Tuning a minibinder against arsenate reductase

The target was a thioredoxin-coupled arsenate reductase from Lactobacillales. Its site had two main parts: a patch where the N-terminus and nearby loops offered charges, backbone groups and an exposed leucine, and a C-terminal tail rich in proline and aromatic residues. The binder was a helical protein of 92 residues. Nothing here was measured: all structures and binding effects were predicted by computation.

Target sequence: MQKIYFLCTGNSCRSQMAEGYGHTLLPRDQFEIKSAGIETHGLNPKAVAVMAEDGVDISQQTSDLIDATYFQEADLIVTLCGDAKDKCPRIPLTATYLHWDLQDPAKAQGSEAEIMAAFRKTRDLVKAHVLELLNVTAEENCPSWKIPAPPF

Starting binder: QSFLETRRRQLRRFVSLAEDPDDPRFRWLIEQFKMALRVLRWYVRRGRLRRARRVLRGKYREIRRKLREAGAEERYIRILDEMFGAIFRYLQ

This is the structural model for those sequences.
Amino acid sequence: MQKIYFLCTGNSCRSQMAEGYGHTLLPRDQFEIKSAGIETHGLNPKAVAVMAEDGVDISQQTSDLIDATYFQEADLIVTLCGDAKDKCPRIPLTATYLHWDLQDPAKAQGSEAEIMAAFRKTRDLVKAHVLELLNVTAEENCPSWKIPAPPF
Amino acid sequence: QSFLETRRRQLRRFVSLAEDPDDPRFRWLIEQFKMALRVLRWYVRRGRLRRARRVLRGKYREIRRKLREAGAEERYIRILDEMFGAIFRYLQ
């Protein structure tokens, strides 16, 4: 069971969407999915709405602070904003780290339609990134491995 | 199964051997082991186990030579040998 931790600042929008798609799109017998924030800003209702438009119910998900036990046990840690990247605890040596730099849709300005379009754009980007975790497009070539000079 | 559970188990095992997790020599070894496991996964997913063994043996020999040329203490050579030993047992 691979443990994935999606992190952003407030755990309101981006990481909640990632948790929702992680639960929906990734095999449940292979992945355990959680999300958290540096702070807790509550689950954003617009995030719930746009996820529901794509058939994903995140309404029961919670906004949580980083759990130290799950963070240390995670196989994959993903930050979805620059603030979470800068402020998250030191990544465990056993974990893989990814950064998906996504804009905060809650800061979008304009008409109701423009704000909701920002939420849908973020949702679609998060979905694409979660699908890429299945590594379907990155499998064409063996990873490049150049052994660096050892620090001895 | 599986490759992922083997990866998690072996990484946790070798990380737990660190007297100092901030030791740059140990961190360097862990990074090479992570890359070895990534390369191993790529070949295993394609059913190319003999090629995996050949490529990884070559990398193991190159890493081992670089450590000796750099004057690495025997404890680090022993850790490297155990890391790659686990890989080659998986590939048997």

Each mutant was made from the best design so far and compared with it. Swapped residues always belong to the binder, and the partners they touch belong to the target.

1. R46W+A72V changed an arginine in helix 2 that hydrogen-bonded to the backbone of target E139, and a loop alanine against F152. Computed binding was essentially unchanged, and the starting design stayed. W46 kept the bond and added contact with E140, while V72 still met F152. Binder W28 lost its hold on target A149, perhaps offsetting any gain.

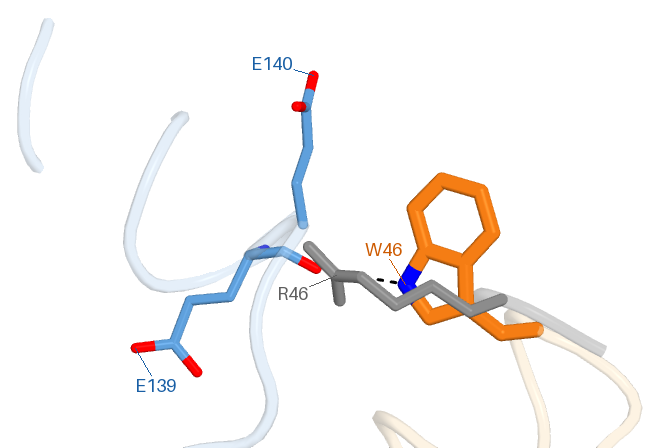
R46W beside target E139 and E140, with the old side chain gray, the new one orange and target residues blue. Only one of the repeated predictions is pictured each time, with dashes for its possible hydrogen bonds; only those that persist from model to model count as bonds in the text.

2. A36G+K66R altered an alanine resting on target W145 and a helix 3 lysine lying along I147 and P150. This mutant was predicted to bind more tightly, and both swaps were kept. R66 hydrogen-bonded to the I147 backbone, plausibly helping to pin the tail. G36 only grazed W145, which binder F84 now reached.

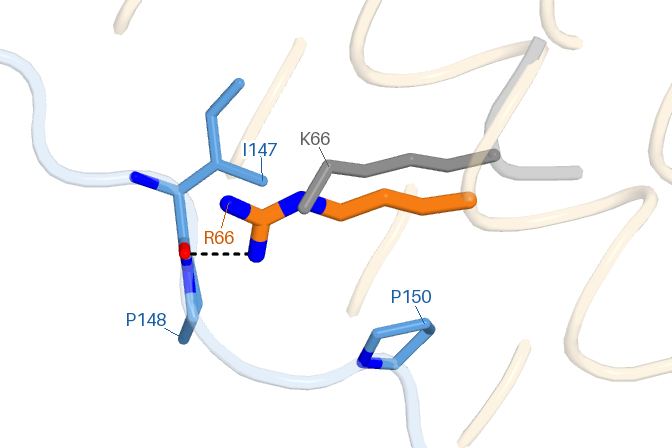
K66R near target I147, P148 and P150.

3. R38E+R45L+E82A reversed a charge that paired with target E139 and lay against P143, and changed two residues without lasting partners. The predicted effect was negative, so the swaps were dropped. L45 found target V136, but E38 only brushed T96 and P143. The lost salt bridge may have mattered in this setting.

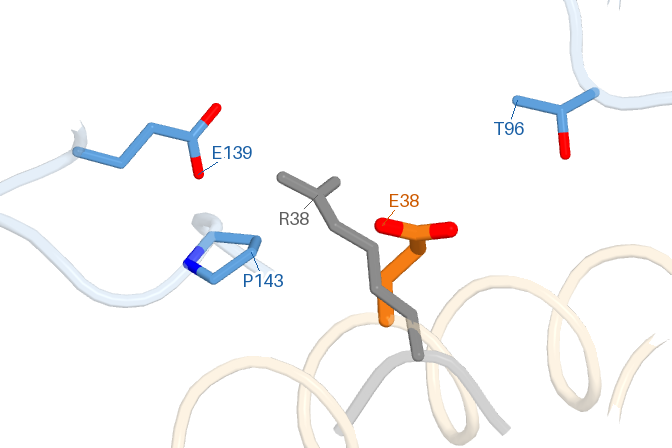
R38E with target T96, E139 and P143.

4. R8F+L11Q+A70F replaced an arginine bound to target D75 and the M1 backbone, a leucine on T94 and an alanine on F152. The calculation disfavored the mutant, and it was discarded. F70 met P150, but F8 and Q11 held nothing steadily and the binder shifted. Other helix 1 contacts went too, suggesting that this helix had lost its anchorage.

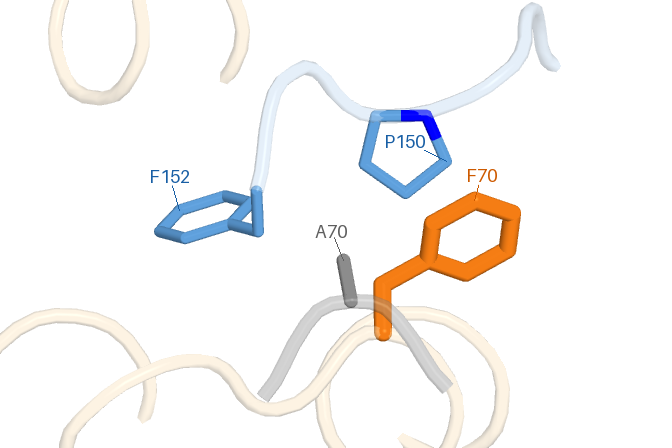
A70F near target P150 and F152.

5. L4D+I30L+E82A changed a leucine against target M1 and Q2, an isoleucine just short of L93, and a glutamate with no regular partner. Computed binding went up, making this the best design so far. D4 hydrogen-bonded to the backbone of M1 and Q2, L30 settled onto L93, and binder R7 paired with target D75. A82 stayed out of contact. A carboxylate suits exposed backbone amides and leucine suits a nonpolar neighbor, so either could have helped.

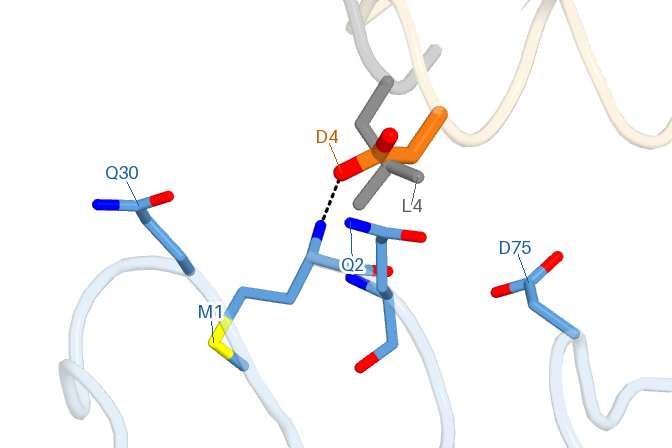
L4D among target M1, Q2, Q30 and D75.

6. R45Q+A70Q replaced an arginine then resting on target Q30 and an alanine at the fringe of P150 and F152. The predicted effect was neutral, and neither swap was adopted. Q70 reached F152 while Q45 nearly let go of Q30, possibly an even trade.

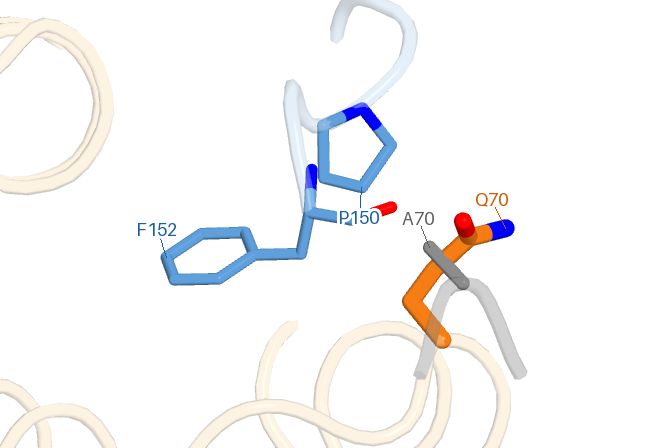
A70Q beside target P150 and F152.

7. R25Q+L30E+K34R changed three helix 2 residues: R25 lay on target P151 and F152, L30 on L93, and K34 on T94 while bonding to the backbone of L93 and A95. The mutant was predicted to bind far more weakly and was dropped. Q25 gained a bond to the P151 backbone, but E30 lost L93, R34 scarcely reached it, and the binder moved. Likely causes were a charge facing leucine and a bulkier cation that could not copy lysine's geometry.

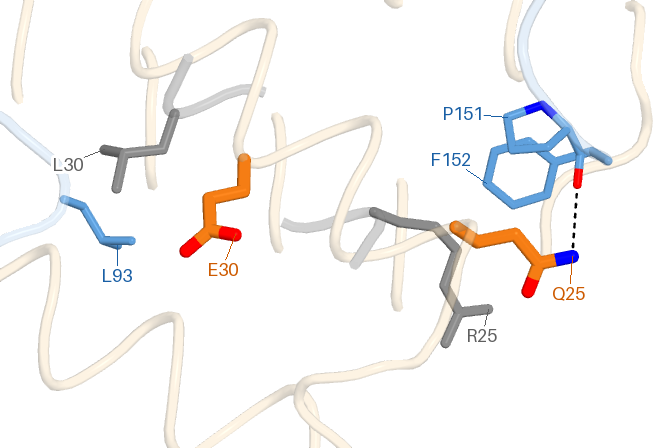
R25Q and L30E with target L93, P151 and F152.

8. R9E+D22Y+R38E swapped an arginine without a steady partner, a loop aspartate paired with target R90, and an arginine on P143. The result was superior by the score, and all three were carried forward. Y22 lay against R90 and L93, binder P21 joined it on L93, and binder R27 no longer crowded the like-charged R90. E9 and E38 made little or no contact, but may have helped by trimming the binder's large positive charge. Unlike in mutant 3, R38 had no salt bridge to lose.

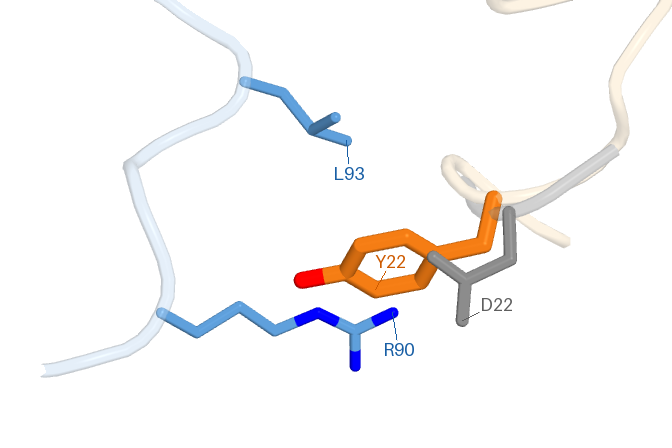
D22Y next to target R90 and L93.

9. V15S+I63S+L67I altered three nonpolar residues: V15 on target L93 and T94, I63 on W145 and I147, and L67 on P150 and F152. Computed binding went down, and the swaps were discarded. I67 kept both partners, but S15 retained only L93 and S63 merely skimmed I147. Serine was probably too small and polar to cover these surfaces.

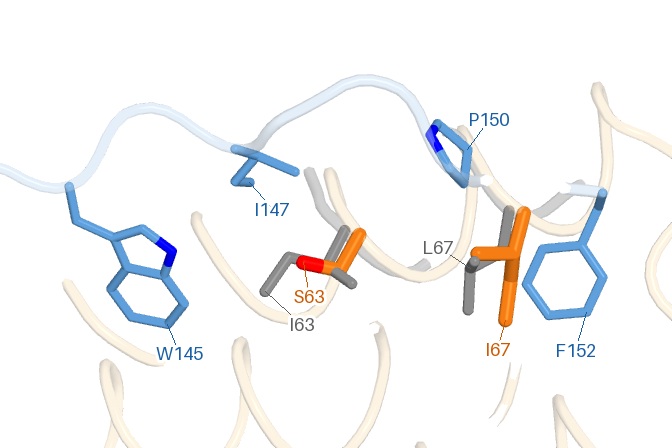
L67I and I63S along target W145, I147, P150 and F152.

10. D4R+V39F+R66V replaced the aspartate at target M1 and Q2, a valine on C142 and W145, and the arginine bonded to I147. The predicted effect was strongly negative, and nothing was kept. F39 spread across C142 through W145, but R4 and V66 made no backbone bonds, and binder R8 lost its bond to M1. The extra aromatic surface apparently could not repay those losses.

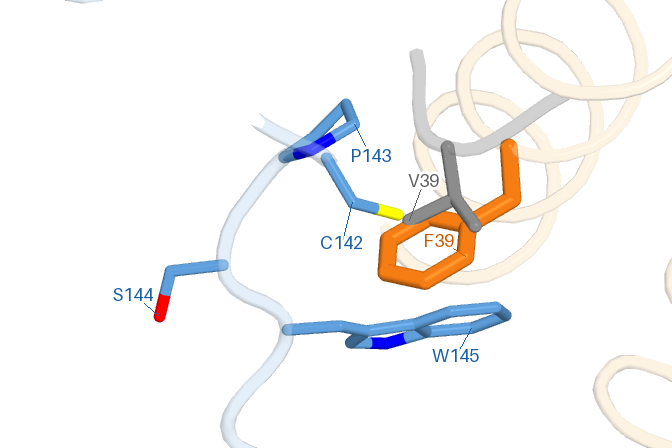
V39F beside target C142, P143, S144 and W145.

11. W28Y+K34L+M35F changed the tryptophan spanning target I147 to P151, the lysine holding the L93 to A95 loop, and a methionine on W145. The calculation strongly disfavored this mutant, which was set aside. Y28 lost I147 and moved its backbone bond from A149 to P148, while F35 stayed on W145. L34, whose side chain cannot donate hydrogen bonds, nearly left the loop and may have cost the most.

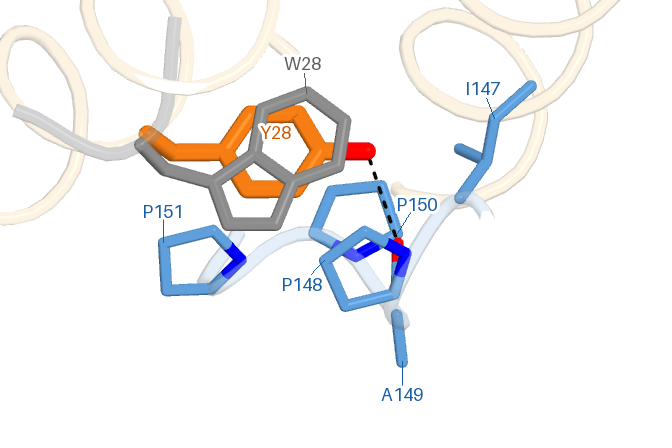
W28Y against target I147 through P151.

12. Y22D+G36A restored two starting residues, replacing the tyrosine on target R90 and L93 and the glycine near W145. Computed binding held about level, and the best design so far stood. D22 regained its salt bridge with R90, and A36 its contact with W145. Unless the two effects cancelled, the gains in mutants 2 and 8 probably owed more to the accompanying swaps.

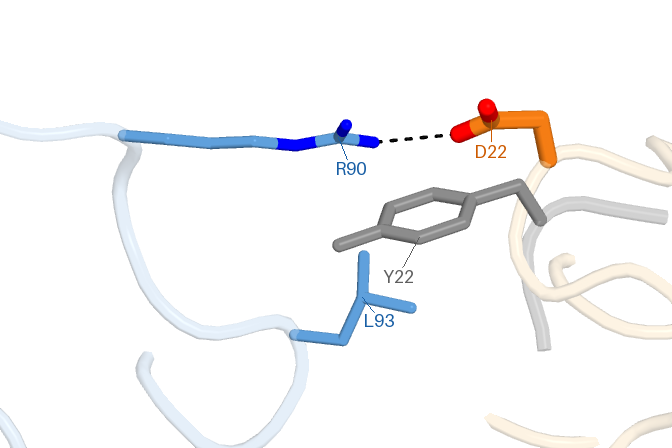
Y22D with target R90 and L93.

13. K34E+R45M+A72L replaced the lysine bonded to target L93 and A95, an arginine bonded to Q30, and an alanine on F152. The mutant was far inferior by the score and was dropped. It could not be placed reliably on the target, so its contacts were unknown. One plausible cause was that glutamate would repel the backbone oxygens that lysine had attracted.

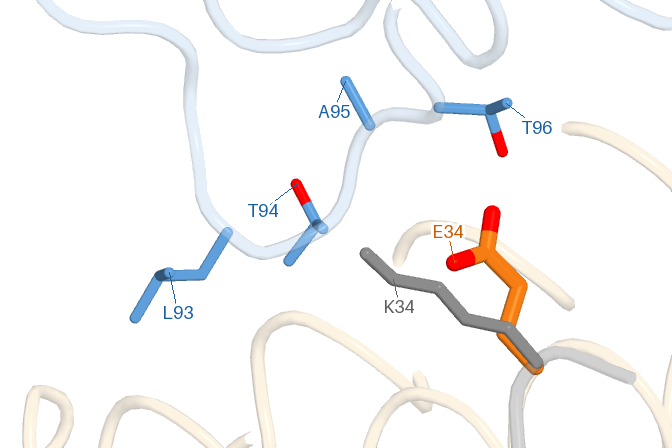
K34E, laid onto the earlier design's pose, near target L93 through T96.

14. D4L+R12L+Y76M changed the aspartate bonded to target Q2, an arginine loosely near Q72, E73 and T94, and a tyrosine on F152. Computed binding fell sharply, and the swaps were not retained. L12 met T94 and M76 kept F152, but L4 had no stable partner and binder R8 lost M1 and K3. As in mutant 10, removing D4 seemed to loosen the grip on the target's N-terminus.

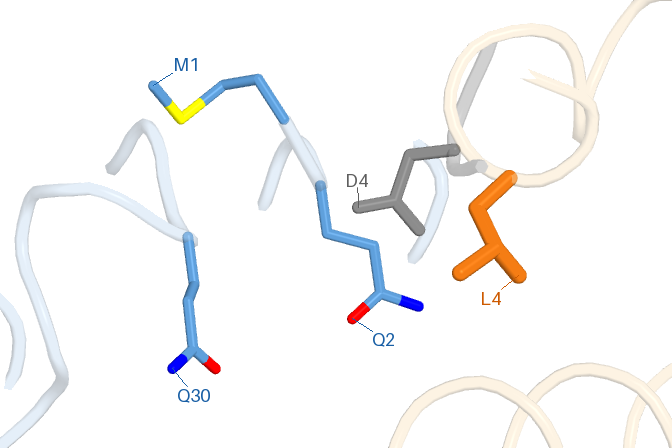
D4L near target M1, Q2 and Q30.

15. L11Q+Q32M+L56F altered a leucine on target T94, a glutamine that bonded to W145 and touched P148, and a leucine at the edge of W145. The mutant was predicted to bind much more weakly and was discarded. Q11 bonded to the T94 backbone, M32 lay on I147 and P148, and F56 reached W145. Losing the hydrogen bond to W145 may have hurt, but the contacts did not fully explain so large a drop.

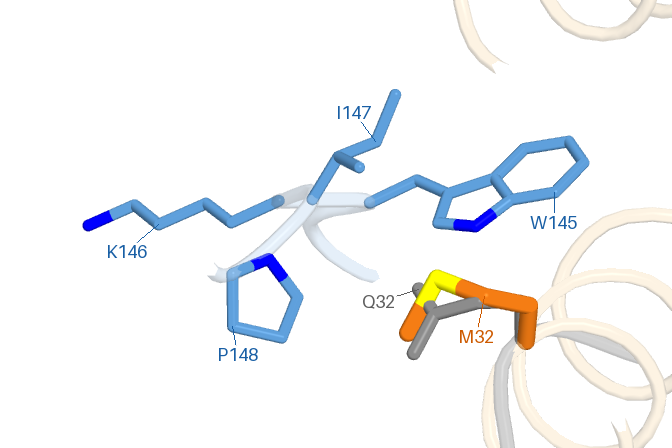
Q32M beside target W145 through P148.

16. R8V+A70H replaced the arginine that engaged target M1, K3 and D75, and the alanine bordering P150 and F152. The predicted effect was large and negative, so neither was kept. H70 contacted both tail residues, but V8 hardly reached D75, and binder D4 lost its bond to Q2. As in mutant 4, a nonpolar residue at position 8 likely undid a polar network.

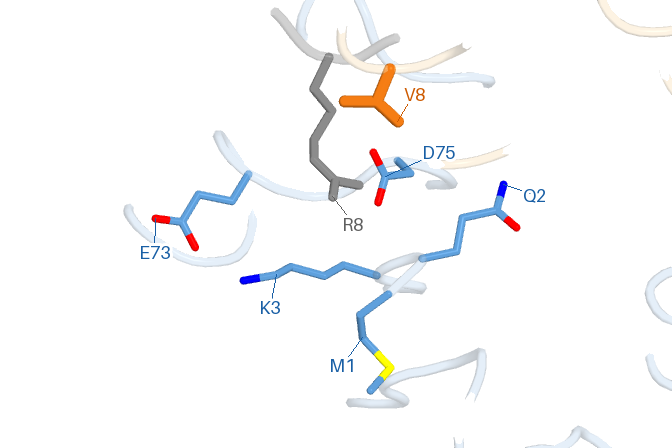
R8V among target M1, Q2, K3, E73 and D75.

17. E9R+K34L changed a glutamate with no lasting target contact and the lysine on the target's L93 to A95 loop. The calculation heavily disfavored the pair, and it was dropped. Neither new residue held the target, and binder L67 lost P150. The missing lysine bonds were the likeliest cause, though the charge reversal at position 9 could have contributed.

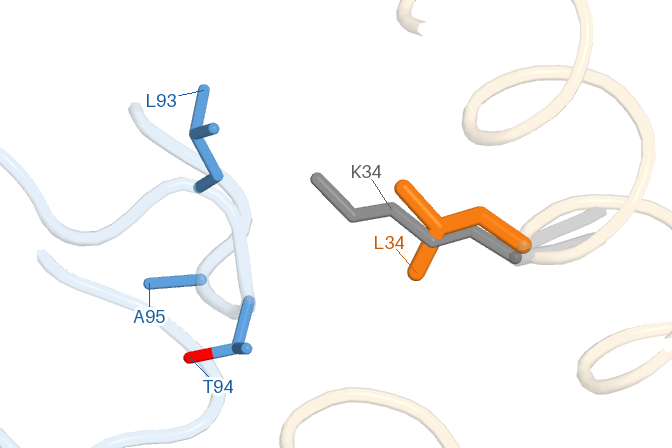
K34L next to target L93, T94 and A95.

The best design overall was mutant 8, which carried L4D+R9E+D22Y+I30L+A36G+R38E+K66R+E82A relative to the start. It was predicted to bind far more tightly than the starting binder, and its interface was modelled with confidence.

Final binder: QSFDETRREQLRRFVSLAEDPYDPRFRWLLEQFKMGLEVLRWYVRRGRLRRARRVLRGKYREIRRRLREAGAEERYIRILDAMFGAIFRYLQ

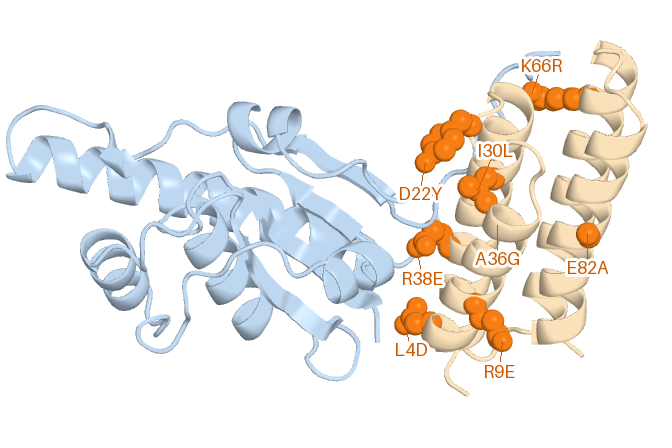
The final complex, with the target pale blue, the binder pale orange and side chains that differ from the start as orange spheres.

On the body of the target, the predictions favored polar side chains that bond to exposed backbone. Binder K34 held target L93 and A95, and every mutant replacing it fared far worse, even with arginine. At the target's N-terminus, they favored aspartate at binder position 4 and arginine at 8, with R7 and R8 both pairing with target D75. Around target L93, they preferred nonpolar cover from binder V15 and L30, while position 22 appeared to accept tyrosine or aspartate.

Along the target's tail, the favored design combined broad nonpolar contact with a few hydrogen bonds. Binder W28 covered the proline-rich stretch, W42 lay over N141 to P143, M35, V39 and I63 surrounded W145, and L67 and Y76 met F152. Binder Q32 bonded to target W145, and R66 to the I147 backbone.

Because the swaps came in groups, these assignments remain inferences. Taken together, the predictions argued against trading the polar anchors at binder positions 4, 8, 32, 34 and 66 for greasy side chains, against polar residues at 11, 15, 30 and 63, and against counting on added bulk to make up for a lost hydrogen bond.